# Fitting a minibinder to endoribonuclease YbeY

A loop tyrosine stood at one edge of the binding site on Bacteroidales endoribonuclease YbeY, offering both an aromatic ring and a hydroxyl group. The site ran from this loop across several strands to a largely hydrophobic helix, and the starting design, an 80-residue helical minibinder, met it mainly with its second and third helices.

Target: MIRFEVIDATFNLRRKIAIKNWINEIILRKNRKTGSVNYLFASDPYVLNVNRQFLGHDYYTDIITFDTSDYESPGAVNCQSDRLSADIVISLDTVLANSESYGSTFSNELYRVMAHGILHLLGYDDHSESDIVEMRKAEDEALGLLQHFGLGDDQCYIPSSPLTTNR

Starting design: SMSKEEMKREIARLAEEARRAARELEKNANTEERRGLIPYAYRAIFRAGLALLAKKVSAHILRNALRHLRYVLRRAEELQ

Backbone model:
Amino acid sequence: MIRFEVIDATFNLRRKIAIKNWINEIILRKNRKTGSVNYLFASDPYVLNVNRQFLGHDYYTDIITFDTSDYESPGAVNCQSDRLSADIVISLDTVLANSESYGSTFSNELYRVMAHGILHLLGYDDHSESDIVEMRKAEDEALGLLQHFGLGDDQCYIPSSPLTTNR
Amino acid sequence: SMSKEEMKREIARLAEEARRAARELEKNANTEERRGLIPYAYRAIFRAGLALLAKKVSAHILRNALRHLRYVLRRAEELQ
Repeated sequence: MIRFEVIDATFNLRRKIAIKNWINEIILRKNRKTGSVNYLFASDPYVLNVNRQFLGHDYYTDIITFDTSDYESPGAVNCQSDRLSADIVISLDTVLANSESYGSTFSNELYRVMAHGILHLLGYDDHSESDIVEMRKAEDEALGLLQHFGLGDDQCYIPSSPLTTNR
Repeated sequence: SMSKEEMKREIARLAEEARRAARELEKNANTEERRGLIPYAYRAIFRAGLALLAKKVSAHILRNALRHLRYVLRRAEELQ
């Protein structure tokens, strides 16, 4: 099951069913099955505050991805070890900044970041130049699938106010 | 079932236990199992922070924070 949650930000993700089907297809093409995948959308100031108060260090620059395959799912012990369960935190401010830096739409960058989190948990990395090339190739393949789900050129969120905390 | 307030109190209590467990694991990280649990402990503490600092929080976020904390504390007990 794939879930989308927003915490301490004004953000309204559109096309959730199509995006779930798209994420599931990415996982299936890598010979895995979808377990419990949770996307949490938050602002950088909020995530930084949580890190400072609970972990004692500055941490806010990237998507936070975490493999939870060992303790999912309610009511089922995995019969197969190939299920991918994950918690993925996405900074909306980072997505916006990246889209502006690359000259892409916010929606296109959001899709890229969502795919990147899944691919990272599937074993892709970005340490070496060859790892970076392979990750980019996998991201481009994932983005190429968007049209099969009626995604890509649509706004994937409805702006209501600046992407900031409610302070 | 627990109310949101009851879940927040339990999350805060278990987060303190998870901090102690994380510090113990770091001091005695002599097995792959103990070393491997350290990131899970910090993830559980992070999820607790996300849930506790929010002005409004869904029951799903609260239950997920509890799930992380209970997993880590059970595994820490099993390894000691």

All structures and binding changes here came from computational prediction, and none was measured. Each mutant was made from, and compared with, the best design so far.

## 1. H68T and Y71L

On the binder's third helix, His68 hydrogen-bonded to target Tyr71 and Asp87, while the binder's own Tyr71 lay against target Asp70 and Tyr71. The double mutant was predicted to bind less tightly. Neither new side chain held a steady contact, and the binder shifted. Both were probably too short, though their effects could not be separated.

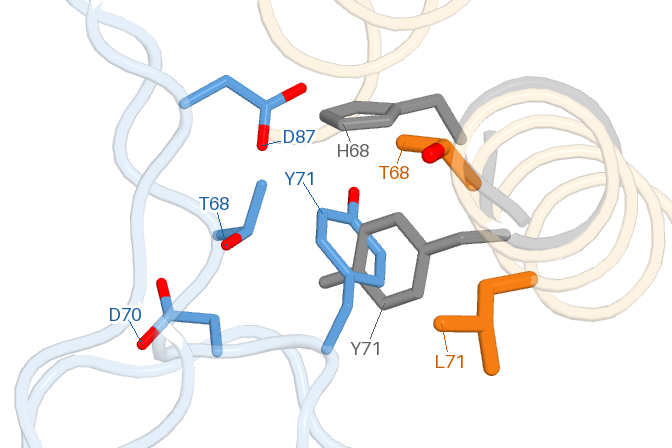
H68T and Y71L near target Asp70, Tyr71 and Asp87, with old side chains gray, new ones orange and target residues blue. Each close-up shows one of several predicted models, with close polar atoms joined by dashes; the discussion ignores those that don't recur across predictions.

## 2. F46Q

Phe46, on the binder's second helix, touched target Val47, Val50, Asn51, Leu55 and Ile64. In the model, the sequence containing F46Q bound far more tightly, and it became the best design so far. Gln46 hydrogen-bonded to target Asn51, and binder Arg19 gained a hydrogen bond to the backbone of target Phe54. An amide probably suited this polar spot in a greasy patch better than a bulky ring did.

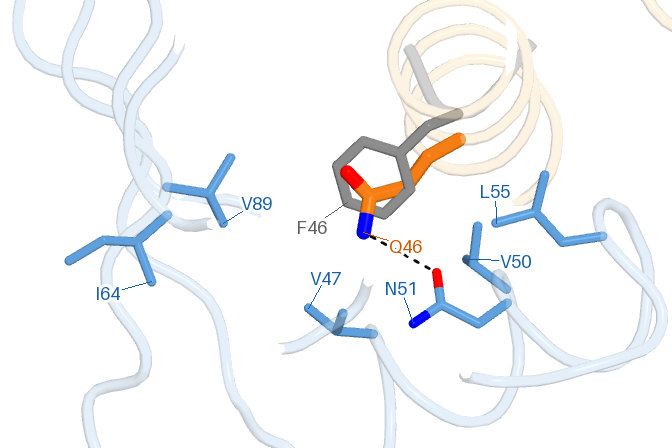
F46Q among target Val47, Val50, Asn51, Leu55 and Ile64.

## 3. N64R

Binder Asn64, on the third helix, hydrogen-bonded to target Asp87. The model suggested that N64R hindered recognition of the target. Arg64 formed salt bridges with target Glu72 and Asp87, but binder Pro39, Tyr40 and Arg43 each lost a contact. Binder Arg47 already paired with Asp87, so another positive charge may have been surplus.

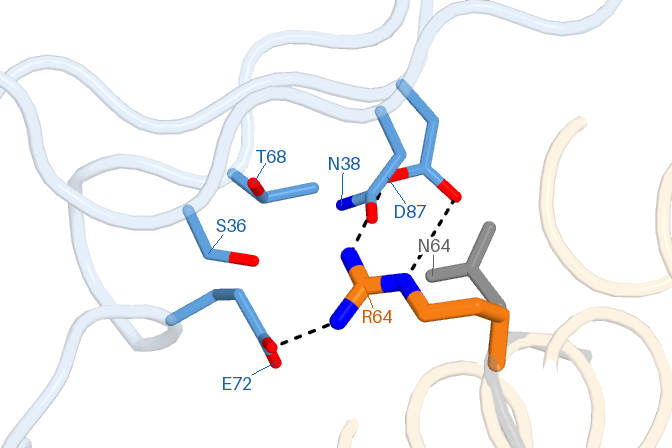
N64R beside target Asn38, Glu72 and Asp87.

## 4. Y71M

Binder Tyr71 rested against Asp70 and Tyr71 of the target loop. With Y71M, the predicted complex weakened greatly. Methionine reached only target Tyr71, the binder moved, and its Tyr40 lost hold of target Asp67. A flexible chain seemed a poor substitute for the broad, rigid ring.

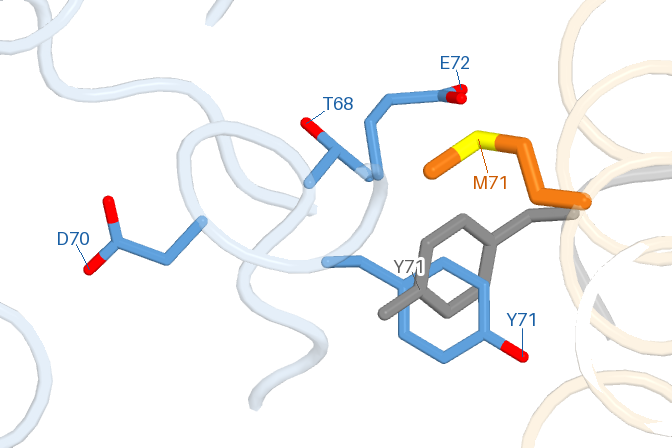
Y71M facing target Asp70 and Tyr71.

## 5. H68F

Binder His68 both touched and hydrogen-bonded to target Tyr71 and Asp87. According to the prediction, H68F made the binder much worse at holding the target. Phenylalanine still touched both, along with target Thr68, but could form neither hydrogen bond. Histidine's ring nitrogens therefore probably mattered as well as its shape.

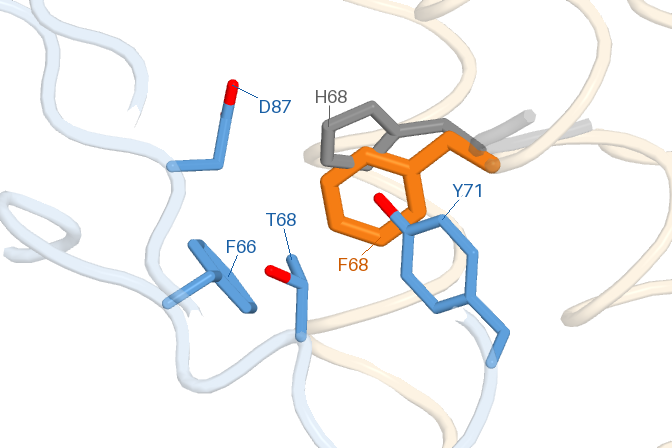
H68F among target Thr68, Tyr71 and Asp87.

## 6. R47L and L50I

On the binder's second helix, Arg47 touched target Leu40 and formed a salt bridge with Asp87, while Leu50 sat against target Tyr46 and Val50. This mutant was expected to bind less tightly. Ile50 added contacts with target Ile7 and Leu40, but Leu47 only grazed Asp87, and binder Arg43 lost its salt bridge there too. Leaving Asp87 without these partners may have been the cost, although neither replacement was tested alone.

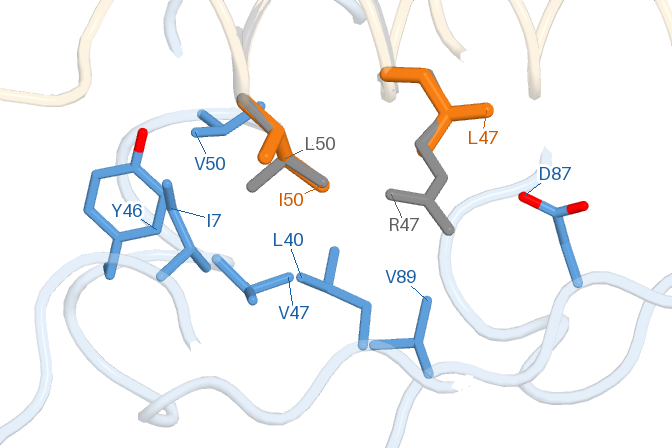
R47L and L50I near target Ile7, Leu40, Tyr46, Val50 and Asp87.

## 7. L50H

Binder Leu50 nestled against target Tyr46 and Val50, and its backbone hydrogen-bonded to Tyr46. The sequence containing L50H bound far more loosely in the model. Histidine kept those contacts and added target Leu40, while binder Leu53 lost touch with Tyr46. A polar ring was probably ill suited to such hydrophobic surroundings.

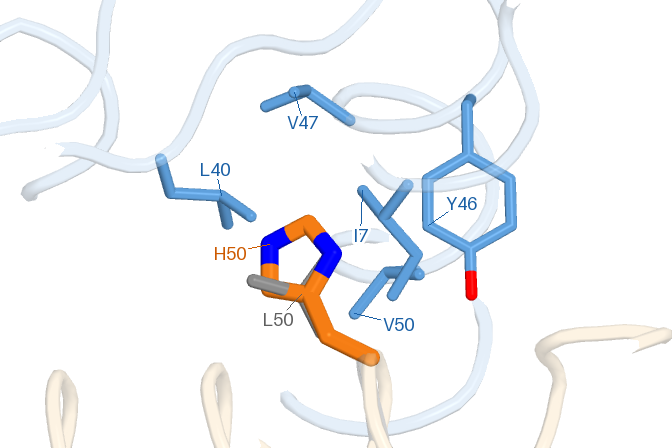
L50H among target Leu40, Tyr46 and Val50.

## 8. I45T

Ile45, on the binder's second helix, leaned on Phe54 and Leu55 of the target helix. The model suggested that I45T severely hindered recognition. Threonine touched the same pair, but binder Arg43 lost hydrogen bonds to the target backbone. The smaller, polar side chain probably covered the two hydrophobic residues less well.

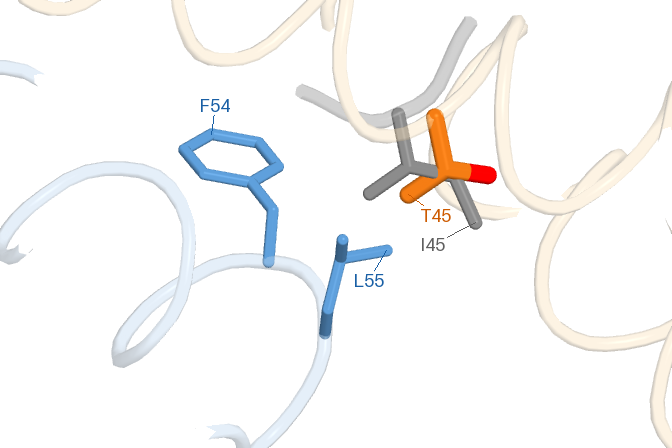
I45T against target Phe54 and Leu55.

## 9. Y71A

The ring of binder Tyr71 spanned target Asp70 and Tyr71. Owing to Y71A, the modelled complex weakened sharply. Alanine touched only target Tyr71, and binder Tyr40 lost contacts with target Asp67 and Tyr71. As with methionine, removing the ring seemed to loosen the wider grip on this region.

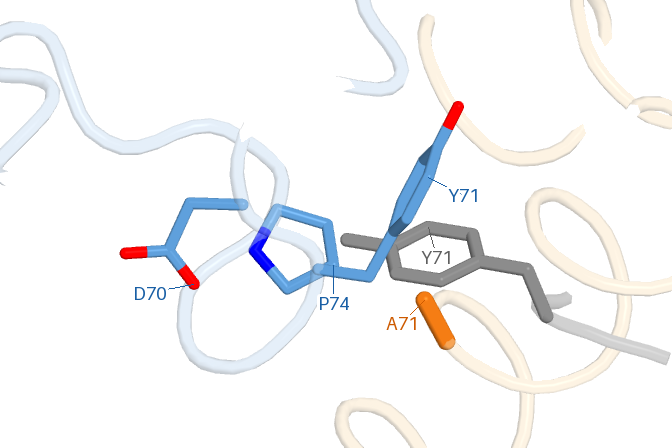
Y71A facing target Asp70 and Tyr71.

## 10. I45E and R74L

Binder Ile45 covered target Phe54 and Leu55, whereas binder Arg74, on the third helix, only brushed target Asp70. The two replacements were predicted to make the binder far worse at holding the target. The model could not place this mutant reliably, so its contacts were unknown. A charge against the hydrophobic pair was a plausible cause, given the threonine result, but R74L may have contributed.

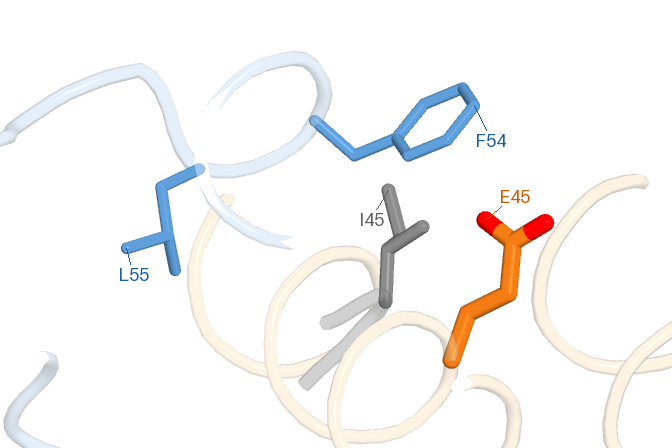
I45E near target Phe54 and Leu55.

## 11. R67Q

Arg67, on the binder's third helix, lay against target Tyr71. The R67Q mutant was expected to bind more tightly, and it became the best design so far, retaining Gln46. Gln67 kept the tyrosine contact, while binder Asn64 lost its hydrogen bond to target Asp87. These contacts did not explain the gain.

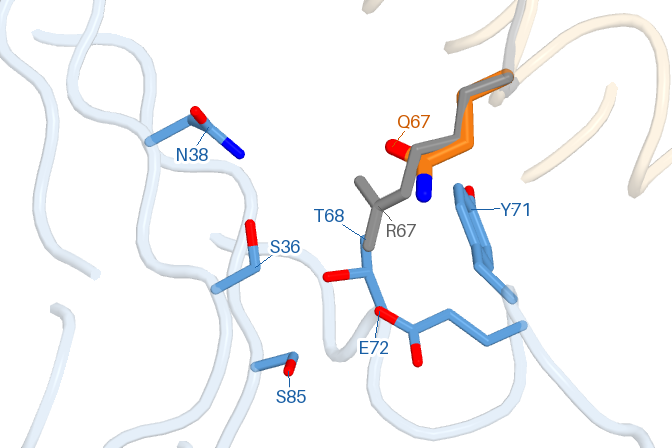
R67Q near target Thr68, Tyr71 and Glu72.

## 12. Q46F and N64R

Binder Gln46 hydrogen-bonded to target Asn51, and binder Asn64 now made only glancing contact with target Asn38 and Asp87. The sequence containing both replacements bound more loosely in the prediction. Phe46 regained its broad packing and Arg64 paired with Asp87, but binder Pro39 and Tyr40 lost target Phe66. Giving up the glutamine's hydrogen bond probably hurt, though the arginine may have shared the blame.

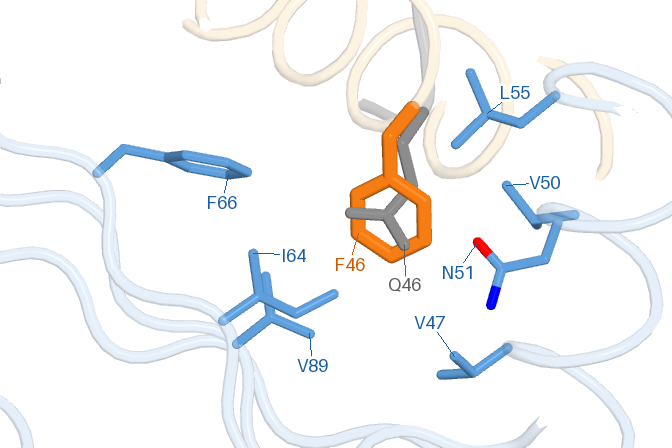
Q46F among target Val50, Asn51, Leu55, Ile64 and Phe66.

## 13. N64R

Binder Asn64 still sat at the fringe of target Asn38 and Asp87, now in a design carrying Gln67. The model suggested that N64R alone hindered recognition. Arg64 touched Asn38 and formed a salt bridge with Asp87, so the contacts gave no clear reason for the loss. As before, it may have competed with binder Arg47.

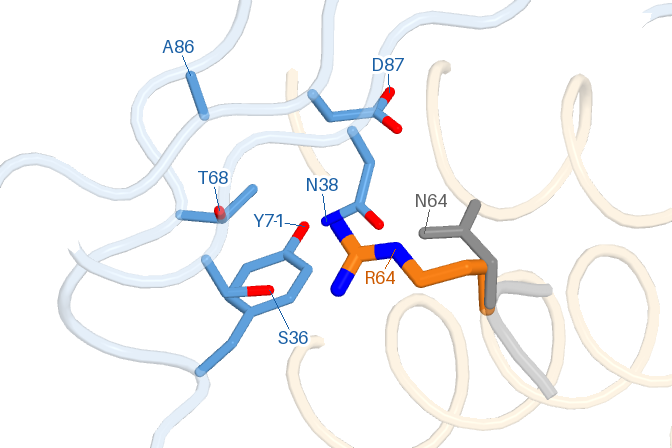
N64R beside target Asn38 and Asp87.

## 14. R47Y and N64R

Binder Arg47 touched target Leu40 and held the salt bridge to Asp87, which binder Asn64 scarcely reached. With both replacements, the predicted complex strengthened, and this mutant became the best design so far. Tyr47 settled against target Leu40, Phe66 and Val89, while Arg64 took over the salt bridge. Since N64R alone had been unfavorable, the tyrosine probably made the difference by covering hydrophobic surface and leaving Asp87 to Arg64. R47Y was not tested alone.

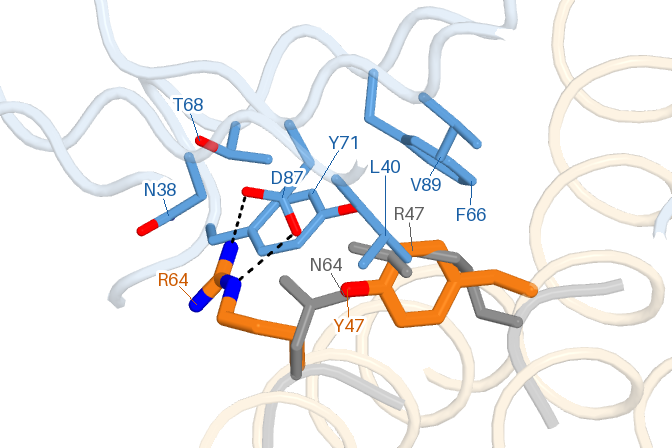
R47Y and N64R near target Leu40, Phe66, Asp87 and Val89.

## 15. L50N and Y71E

Binder Leu50 now touched target Tyr46, Val47, Val50 and Val89. Binder Tyr71 hydrogen-bonded to target Asp70 and lay against target Tyr71. According to the prediction, the two replacements made the binder worse at holding the target. Asn50 hydrogen-bonded to target Asn51 but kept only Val47 of its former partners, and Glu71 lost Asp70. Reduced hydrophobic packing and repulsion between the acids could each have contributed.

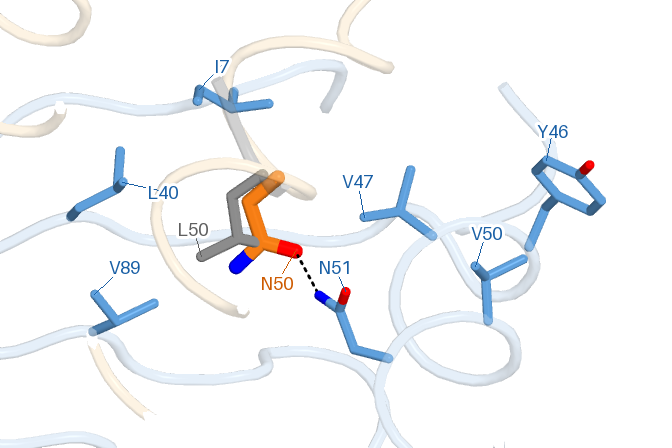
L50N among target Tyr46, Val47, Val50, Asn51 and Val89.

## What this target wants from a binder

The best design overall was mutant 14, carrying F46Q, R47Y, N64R and R67Q, and it was predicted with a confident interface to bind far better than the start.

Final design: SMSKEEMKREIARLAEEARRAARELEKNANTEERRGLIPYAYRAIQYAGLALLAKKVSAHILRRALQHLRYVLRRAEELQ

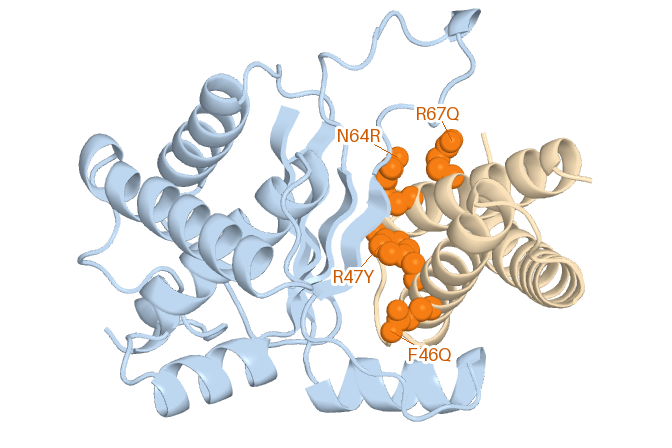
The final complex, with the target pale blue, the binder pale orange and the side chains that differ from the start as orange spheres.

Along the target helix, the predictions favored hydrophobic side chains: binder Ile45 against target Phe54 and Leu55, and binder Leu50 against target Tyr46 and Val50. Between them, binder position 46 did better with glutamine, which could hydrogen-bond to target Asn51, than with phenylalanine.

Over the strands, they favored binder Tyr47 on target Leu40, Phe66 and Val89, combined with binder Arg64 as the partner of target Asp87. Around the target's loop tyrosine, they favored glutamine at binder position 67, hydrogen-bonding histidine at 68 and tyrosine at 71.

They argued against polar side chains at binder positions 45 and 50, against removing the hydrogen bonds at 68 or the ring at 71, and against adding Arg64 while Arg47 remained.